# An antibody Fv against a MoaD/ThiS family protein

The starting design was an antibody Fv directed at a MoaD/ThiS family protein from the TACK group. Every structure and binding outcome described here was computed, not measured.

Target sequence: MSRWGSMKIKVFNPLSEKLGFKEKEVHLVAPIKVKDIEVLSEVRLEDYLISKNKREIITSEAEVSEQDEIWILPIVDGG

Starting Fv: VH: EVQLQESGPSLVKPSQTLSLTCSVTGDSSTKDYWNWIRKFPGNKLEYMGYINYSGSTYYSPSLKSRISITRDTSKNQHYLQLNSVTSEDTATYYCASSRKPSSYVLLYWGQGTTLTVSS VL: DIVMTQSHKFMSTSVGHRVSITCKASQDILILVAWYQQKPGQSPKLLIYWASTRHTGVPDRFTGSGSGTDFTLTISNVQSEDLADYFCQQSLRLPPTFGGGTKLEIK

Computed backbone of the complex, before any changes:
Amino acid sequence: MSRWGSMKIKVFNPLSEKLGFKEKEVHLVAPIKVKDIEVLSEVRLEDYLISKNKREIITSEAEVSEQDEIWILPIVDGG
Amino acid sequence: EVQLQESGPSLVKPSQTLSLTCSVTGDSSTKDYWNWIRKFPGNKLEYMGYINYSGSTYYSPSLKSRISITRDTSKNQHYLQLNSVTSEDTATYYCASSRKPSSYVLLYWGQGTTLTVSS
Amino acid sequence: DIVMTQSHKFMSTSVGHRVSITCKASQDILILVAWYQQKPGQSPKLLIYWASTRHTGVPDRFTGSGSGTDFTLTISNVQSEDLADYFCQQSLRLPPTFGGGTKLEIK
């Protein structure tokens, strides 16, 4: 079965190397704030731009749902 | 709001090192990036590199062997050095500020300083 | 590097008219484009970032649009002080790269 409505998370180097994935699909039963997404729990999200569905820049407080595609963009300093 | 001002020589001889200073005043953030950009006589803009709030640097690949960006946080100054200049380095040089998370959006620019490389 | 292309080096218009300046990216940059205005004898100033968000103090006659690879800066009700070079810039990846610029002339 296709994973229609599965939320997708995409991350980029160097964050992807730290997390161990470039893409992850997450099944949600209800809308969730980006900051509460388990696979992102170790990420300081205030340091990144977060794209929702390639059309919107959101904050970590924004709610996302099962059909959304979330990109944690590659703007990371070395520090 | 941040204000930036470039200073340095207007004329440098080939093979010398260009040294420019960016003086920063106004409100700053703990996440600021201090960028250098240049504009060539043909109206082409080229990103050169940055130094950020933690002292980390980035240098564009085309300049990486010749460029150095440093800072003096006590003076609120950032410095560009470009080694072994040629006439192709003749340009107007700008410093500009950006800040995390939009580190590549150049929020405030200095007025620019024009450098000619000539023998 | 991501190549940013502004296909029109020059555009001409009249006060009160509407003009659209285009910019194309060599690859998908989402909405991560910025637009800068450089008036004669001045440094660049940020107008628009994230494709459509106006920087503080920018008049609302400046609007940005687009996503993916195709982006547009629209100036409505053009004023004589809008005579400038306009540059797009991708803000997705290092190094940030600029379009070649479009000079807006007011007749």

Binder residues carry H: or L: for the heavy or light chain and are numbered sequentially along each, without an antibody numbering scheme. Target residues have no prefix.

The heavy chain formed salt bridges from H:K31 to D47 and from H:K100 to D47 and D77, while H:P101 rested on Y48 and L49. In the light chain, L:L30, L:I31, L:L32 and L:W50 covered a surface that included L49, I57, W71 and L73, and L:D28 paired with K54. Each variant was built on, and compared with, the best design so far, called the template.

## H:Y53G/H:P101I/L:I31H

H:Y53 grazed D77, H:P101 lay on Y48 and L49, and L:I31 lay along strand residues R55, E56 and I57. As a result of the three replacements, predicted affinity decreased, and no reliable pose emerged. Losing proline's rigidity or putting a polar ring against the strand may have been responsible.

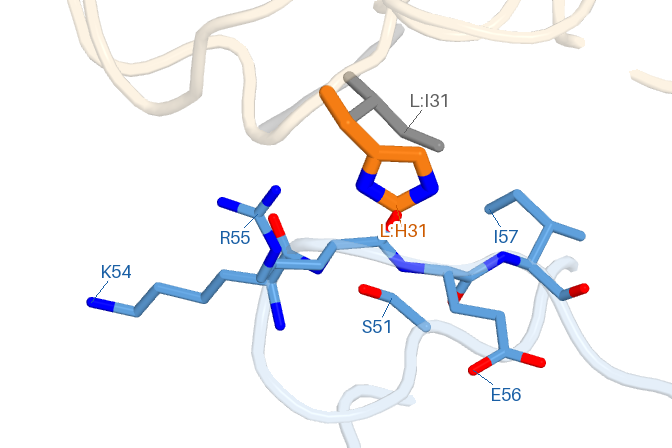
L:I31H beside R55, E56 and I57, with the old side chain gray, the new one orange and target residues blue, as in all close-ups. These views use one predicted model apiece and draw its polar contacts as dashes; the text goes by what most predictions agree on, which may be fewer bonds.

## H:S102G/L:L30I

H:S102 in CDR-H3 brushed L49, and L:L30 in CDR-L1 packed against K54, W71 and L73. Carrying glycine and isoleucine there, the Fv was predicted to bind more strongly and became the template. Both positions kept their partners, while H:Y104 exchanged packing on I75 for a hydrogen bond to the V76 backbone. Glycine may have let the loop settle differently, or isoleucine may have fitted its patch better.

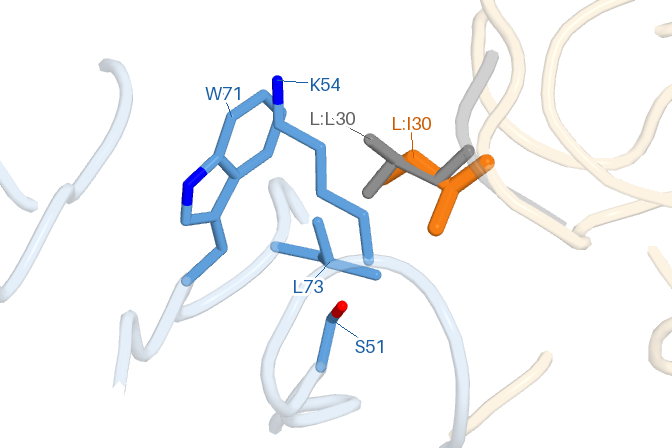
L:L30I with K54, W71 and L73.

## H:K31R/H:S103P

H:K31 sat near the like-charged R44, and H:S103 had no lasting contact. With arginine and proline in their places, the modelled complex held about as well as before, and the template stayed. The proline packed on I75 and L:L32 reached L49, but the arginine only skimmed E46 and D47. The added packing brought no evident benefit.

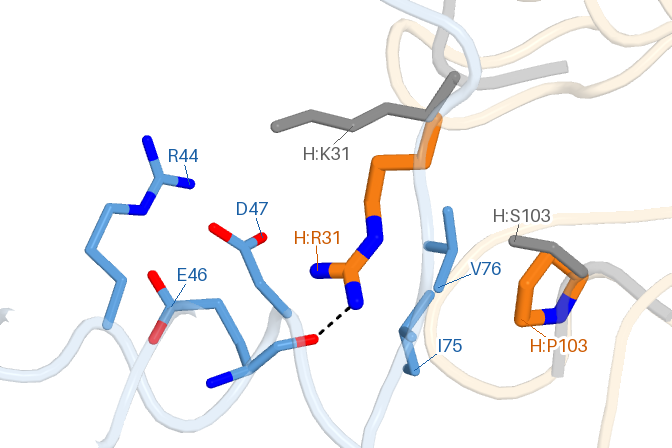
H:K31R/H:S103P near R44, E46, D47 and I75.

## H:G102S/L:D28L/L:I31Y

H:G102 lightly touched L49, L:D28 by now had no steady partner, and L:I31 lined R55 to I57. The computed interface after these replacements was far poorer than the template's, with no dependable pose. Serine had been tolerated in the starting design, so suspicion fell on the light chain, where tyrosine may have crowded the strand.

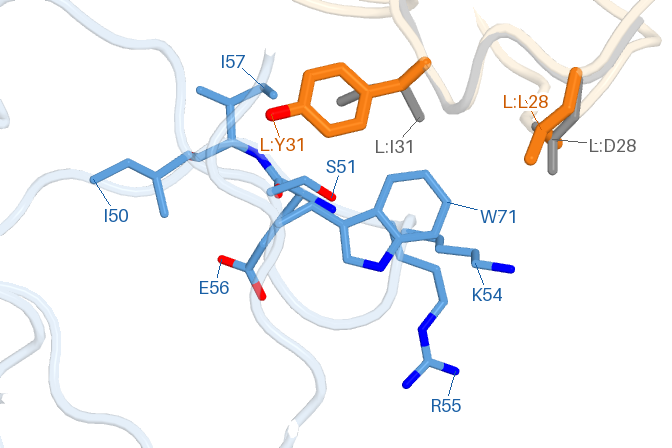
L:I31Y/L:D28L laid onto the template's pose, near K54, R55, E56 and I57.

## L:I30Q/L:L32F

L:I30 rested on K54, W71 and L73, and L:L32 shared L73. For the glutamine and phenylalanine variant, predicted binding was much weaker, and the Fv could not be placed with confidence. A polar amide on a largely nonpolar patch, or a bulky ring beside it, could have spoiled the fit.

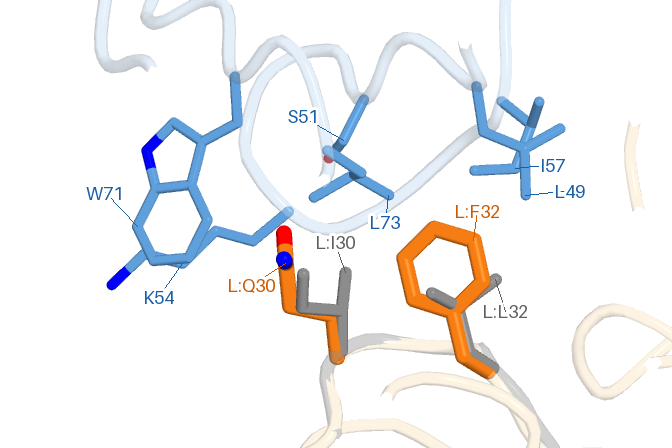
L:I30Q/L:L32F laid onto the template's pose, near K54, W71 and L73.

## H:Y33V/L:I31E

H:Y33 made slight contact with D77, and L:I31 packed along R55 to I57. With valine and glutamate substituted, predicted affinity fell sharply and the pose became uncertain. Glutamate would have brought a charge against I57 and near the acidic E56, although the lost aromatic ring may also have mattered.

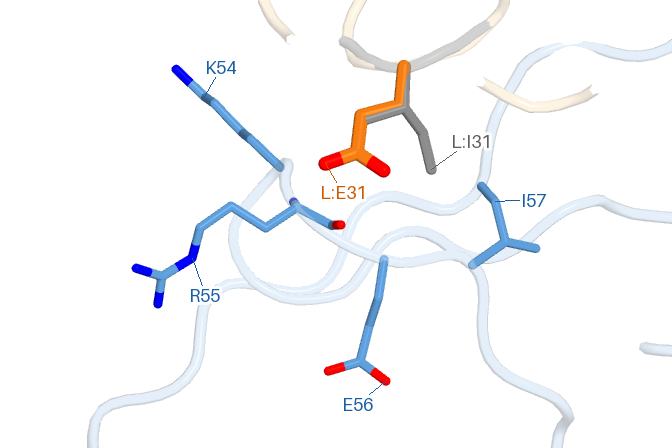
L:I31E laid onto the template's pose, beside R55, E56 and I57.

## H:K31R/H:Y104L/L:I31V

H:K31 lay close to R44, H:Y104 hydrogen-bonded to the V76 backbone, and L:I31 covered R55 to I57. Carrying all three replacements, the Fv was predicted to be a much stronger binder, and it became the template.

H:R31, though still near R44, formed a salt bridge with D47 and a hydrogen bond to the E46 backbone. H:L104 packed on V76, L:V31 kept the strand contacts, and L:S67 gained a hydrogen bond to R55. The H:N52 bond to D77 and the L:L32 contact with L73 were lost. Since H:K31R had earlier appeared without benefit, the smaller aliphatic side chains may have let the Fv seat more closely, but no replacement was tested alone.

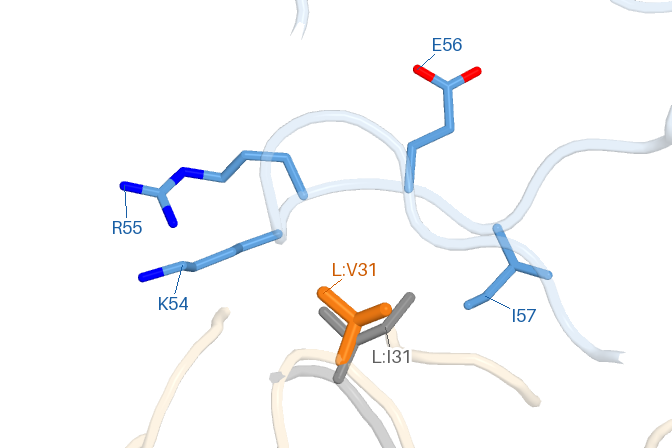
L:I31V against R55, E56 and I57.

## H:S103Y/L:W50I

H:S103 just reached D77, while L:W50 in CDR-L2 lay across L49 and I57. Owing to these replacements, the modelled complex weakened greatly and had no well-defined pose. Isoleucine probably could not cover two hydrophobic side chains as the broad indole had, and tyrosine may have crowded CDR-H3.

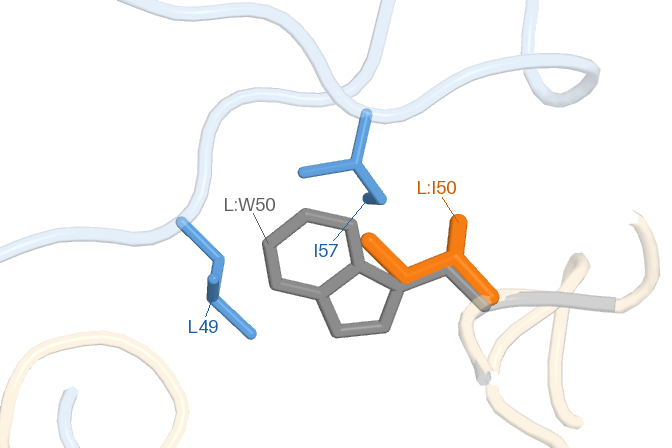
L:W50I laid onto the template's pose, with L49 and I57.

## H:P101H/H:G102P/L:L92Y

H:P101 packed on D47, Y48 and L49, while H:G102 grazed L49 and L:L92 grazed V76. The variant's predicted interface was far worse. Histidine only brushed L49 and I75, the new proline found no steady partner, and tyrosine still just touched V76. Although L:L32 gained L49, H:R31 lost its bonds to E46 and D47, and L:S67 its bond to R55. Shifting the proline along the loop may have displaced the Fv.

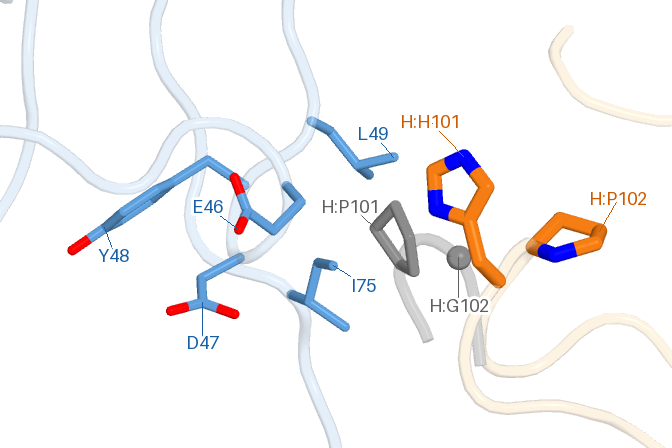
H:P101H/H:G102P near D47, Y48, L49 and I75.

## H:K100L/H:S103P

H:K100 at this stage hydrogen-bonded to the G79 backbone, and H:S103 lightly touched D77. Binding of the leucine and proline variant was computed to be stronger, and it became the template. H:L100 packed on D47, H:P103 on V76 and L:L32 on L49, while H:R31 lost its bond to the E46 backbone. Nonpolar packing and a stiffer loop may have outweighed the lost hydrogen bonds. H:S103P had previously been part of a neutral pair, so any contribution from it seemed to depend on its surroundings.

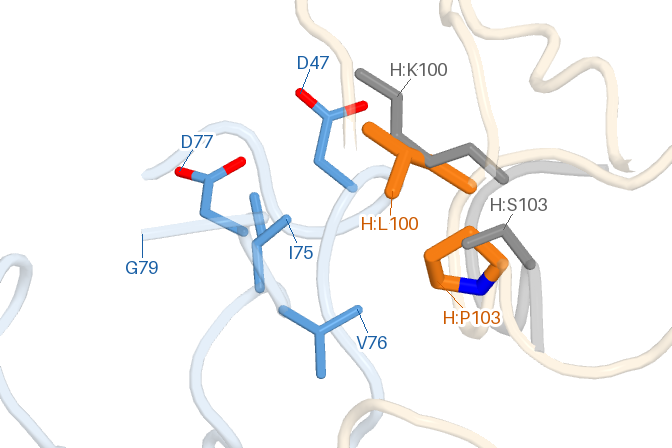
H:K100L/H:S103P with D47, V76, D77 and G79.

## H:G102P/H:P103G

H:G102 brushed L49, and H:P103 rested on V76. As a result of swapping the two, predicted affinity dropped steeply. H:P102 still only grazed L49, H:G103 had no stable contact, and H:P101 lost L49. The order of flexible and rigid residues apparently mattered to the loop's shape.

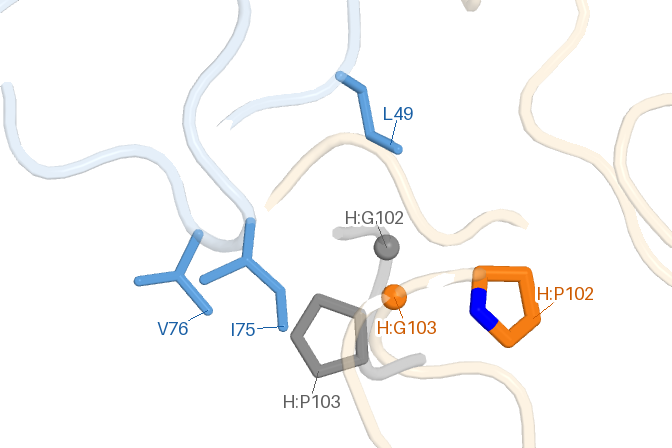
H:P103G/H:G102P near L49, I75 and V76.

## H:T57Y/L:L94W

H:T57 skimmed G78, and L:L94 in CDR-L3 packed on V76. Carrying two aromatic replacements there, the Fv was predicted to be a weaker binder. The tryptophan spread over V76, D77 and G78, whereas the tyrosine made no steady contact. These contacts did not explain the decline.

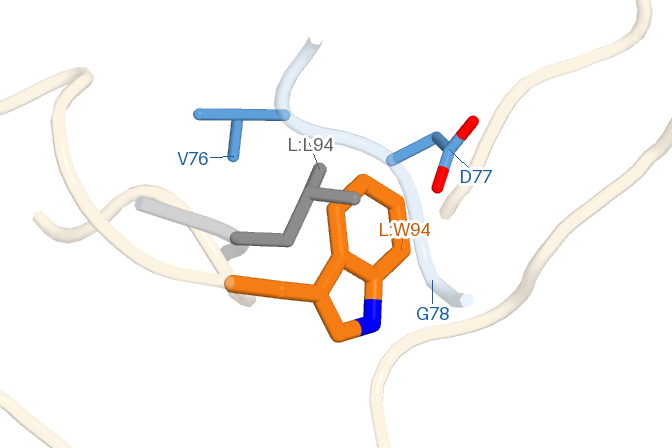
L:L94W with V76, D77 and G78.

## H:Y50F/H:P101L

H:Y50 in CDR-H2 hydrogen-bonded to the G78 backbone, and H:P101 sat on Y48 and L49. With phenylalanine and leucine, the computed complex weakened severely, leaving no trustworthy pose. Phenylalanine lacked the hydroxyl for that bond, and leucine, though nonpolar, could not restrain the backbone as proline did. Either loss might have sufficed.

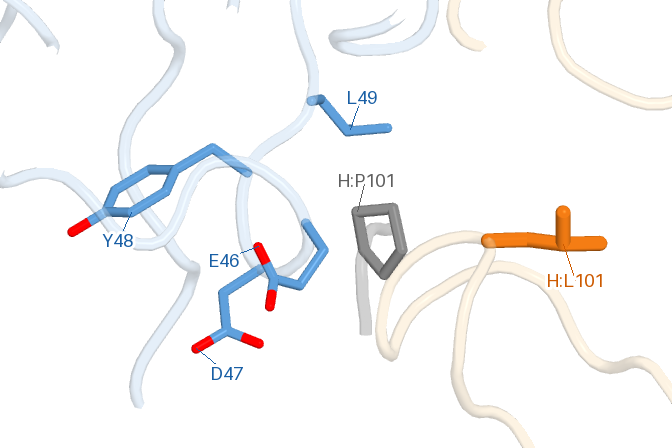
H:P101L laid onto the template's pose, near D47, Y48 and L49.

## H:T30A/L:L32R/L:L94I

H:T30 had no regular partner, L:L32 packed on L49 and I57, and L:L94 on V76. The predicted interface for the triple replacement was far inferior, and its geometry was unresolved. Arginine's charge against two hydrophobic side chains was the most plausible cause, the other changes being milder.

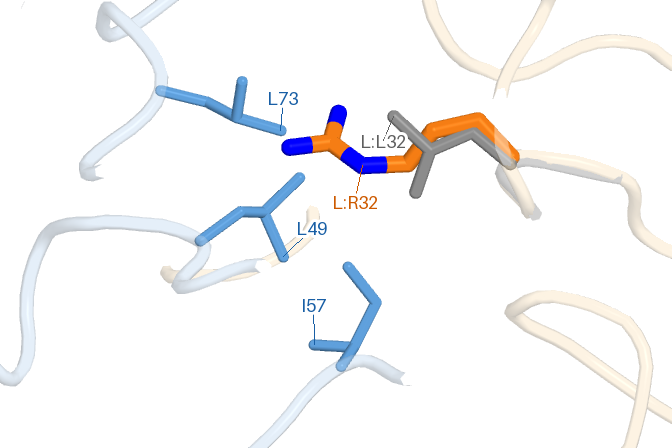
L:L32R laid onto the template's pose, near L49, I57 and L73.

## H:G102W/L:I30R

H:G102 made only passing contact with L49, and L:I30 sat against K54, W71 and L73. For the tryptophan and arginine variant, modelled binding was much weaker, with no convincing placement. Arginine would have put a positive charge next to K54, and tryptophan may not have fitted in the loop.

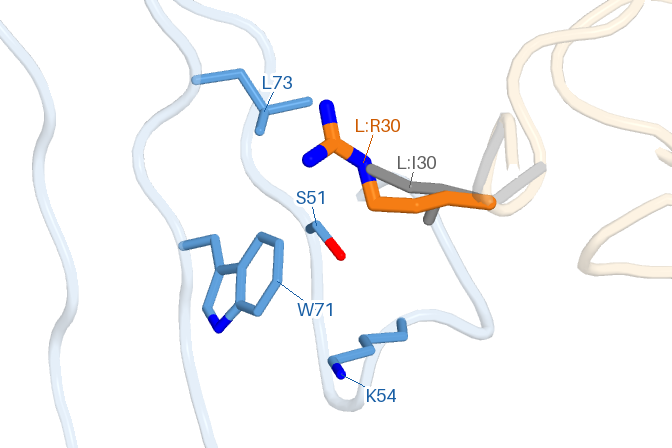
L:I30R laid onto the template's pose, beside K54, W71 and L73.

## H:Y33H/H:P101D

H:Y33 now grazed I75, and H:P101 packed on Y48 and L49. As a result of introducing histidine and aspartate, predicted affinity decreased greatly, and no firm pose was found. Aspartate would have faced nonpolar surface close to the acidic D47, a likely mismatch.

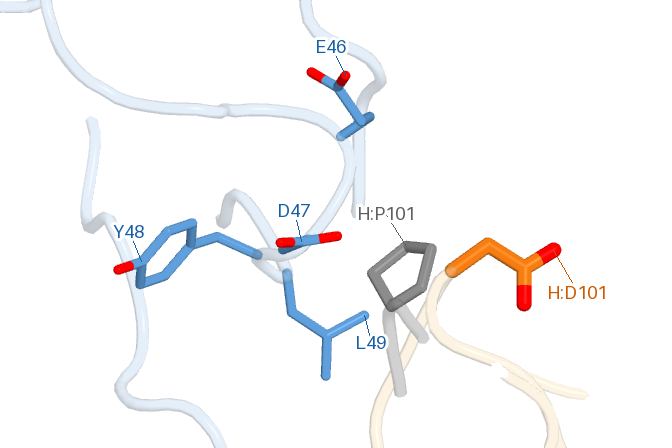
H:P101D laid onto the template's pose, near D47, Y48 and L49.

## H:Y33F/H:L104P

H:Y33 touched I75 lightly, and H:L104 lay on V76. Carrying phenylalanine and proline, the Fv was expected to bind far more weakly, and its position was uncertain. Another proline may have distorted CDR-H3, or the tyrosine hydroxyl may have mattered more than its slight contact suggested.

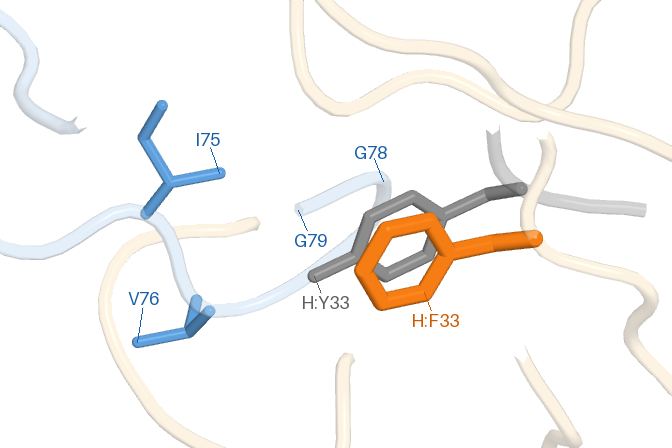
H:Y33F near I75, V76 and G78.

## H:Y33R/H:P101R

H:Y33 bordered I75, and H:P101 covered Y48 and L49. Owing to the two arginines, the predicted complex weakened drastically and had no credible pose. Long, charged side chains probably suited neither site, despite the nearby D47.

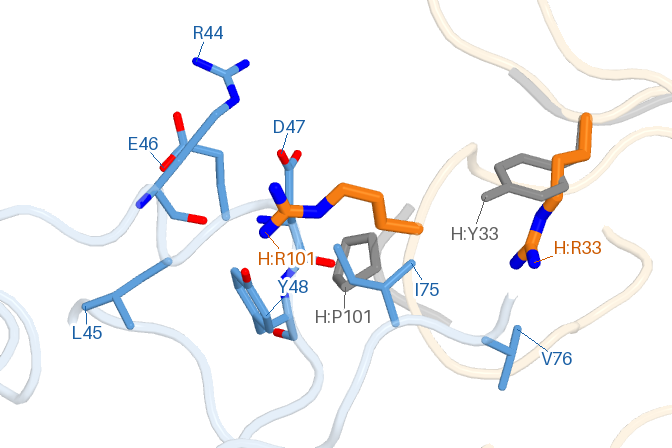
H:P101R/H:Y33R laid onto the template's pose, near D47, Y48 and I75.

## The resulting design and its target

The best design was the template established by H:K100L/H:S103P. In all it carried H:K31R/H:K100L/H:S102G/H:S103P/H:Y104L and L:L30I/L:I31V. Its modelled interface was confident, and it was predicted to bind far better than the starting Fv.

Final Fv: VH: EVQLQESGPSLVKPSQTLSLTCSVTGDSSTRDYWNWIRKFPGNKLEYMGYINYSGSTYYSPSLKSRISITRDTSKNQHYLQLNSVTSEDTATYYCASSRLPGPLVLLYWGQGTTLTVSS VL: DIVMTQSHKFMSTSVGHRVSITCKASQDIIVLVAWYQQKPGQSPKLLIYWASTRHTGVPDRFTGSGSGTDFTLTISNVQSEDLADYFCQQSLRLPPTFGGGTKLEIK

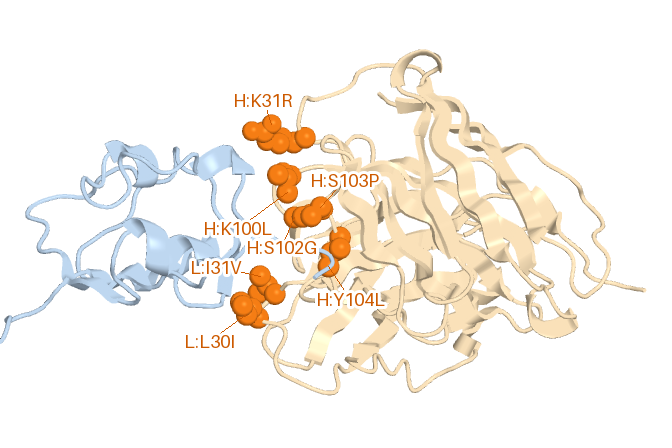
The final complex, with the target pale blue, the binder pale orange and side chains that differ from the start as orange spheres.

Because replacements always came in groups, the lessons for single positions remained inferences. In the light chain, the predictions favored compact aliphatic residues: L:I30 on K54, W71 and L73, L:V31 on R55 and I57, and L:L32 beside the broad ring of L:W50 on L49 and I57.

In CDR-H3 they favored a nonpolar loop of defined shape, with H:L100 on D47, H:P101 on Y48 and L49, and glycine at H:102. H:P103 and H:L104 joined L:L94 around V76. Polar anchors came from H:R31, paired with D47, and H:Y50, bonded to the G78 backbone, while H:Y58 packed on G78.

The predictions argued against charged, polar or aromatic replacements at L:30 to L:32, a smaller side chain at L:50, and proline or tryptophan at H:102. Every variant that replaced H:P101 or H:Y33 was also predicted to bind worse, which favored leaving both in place.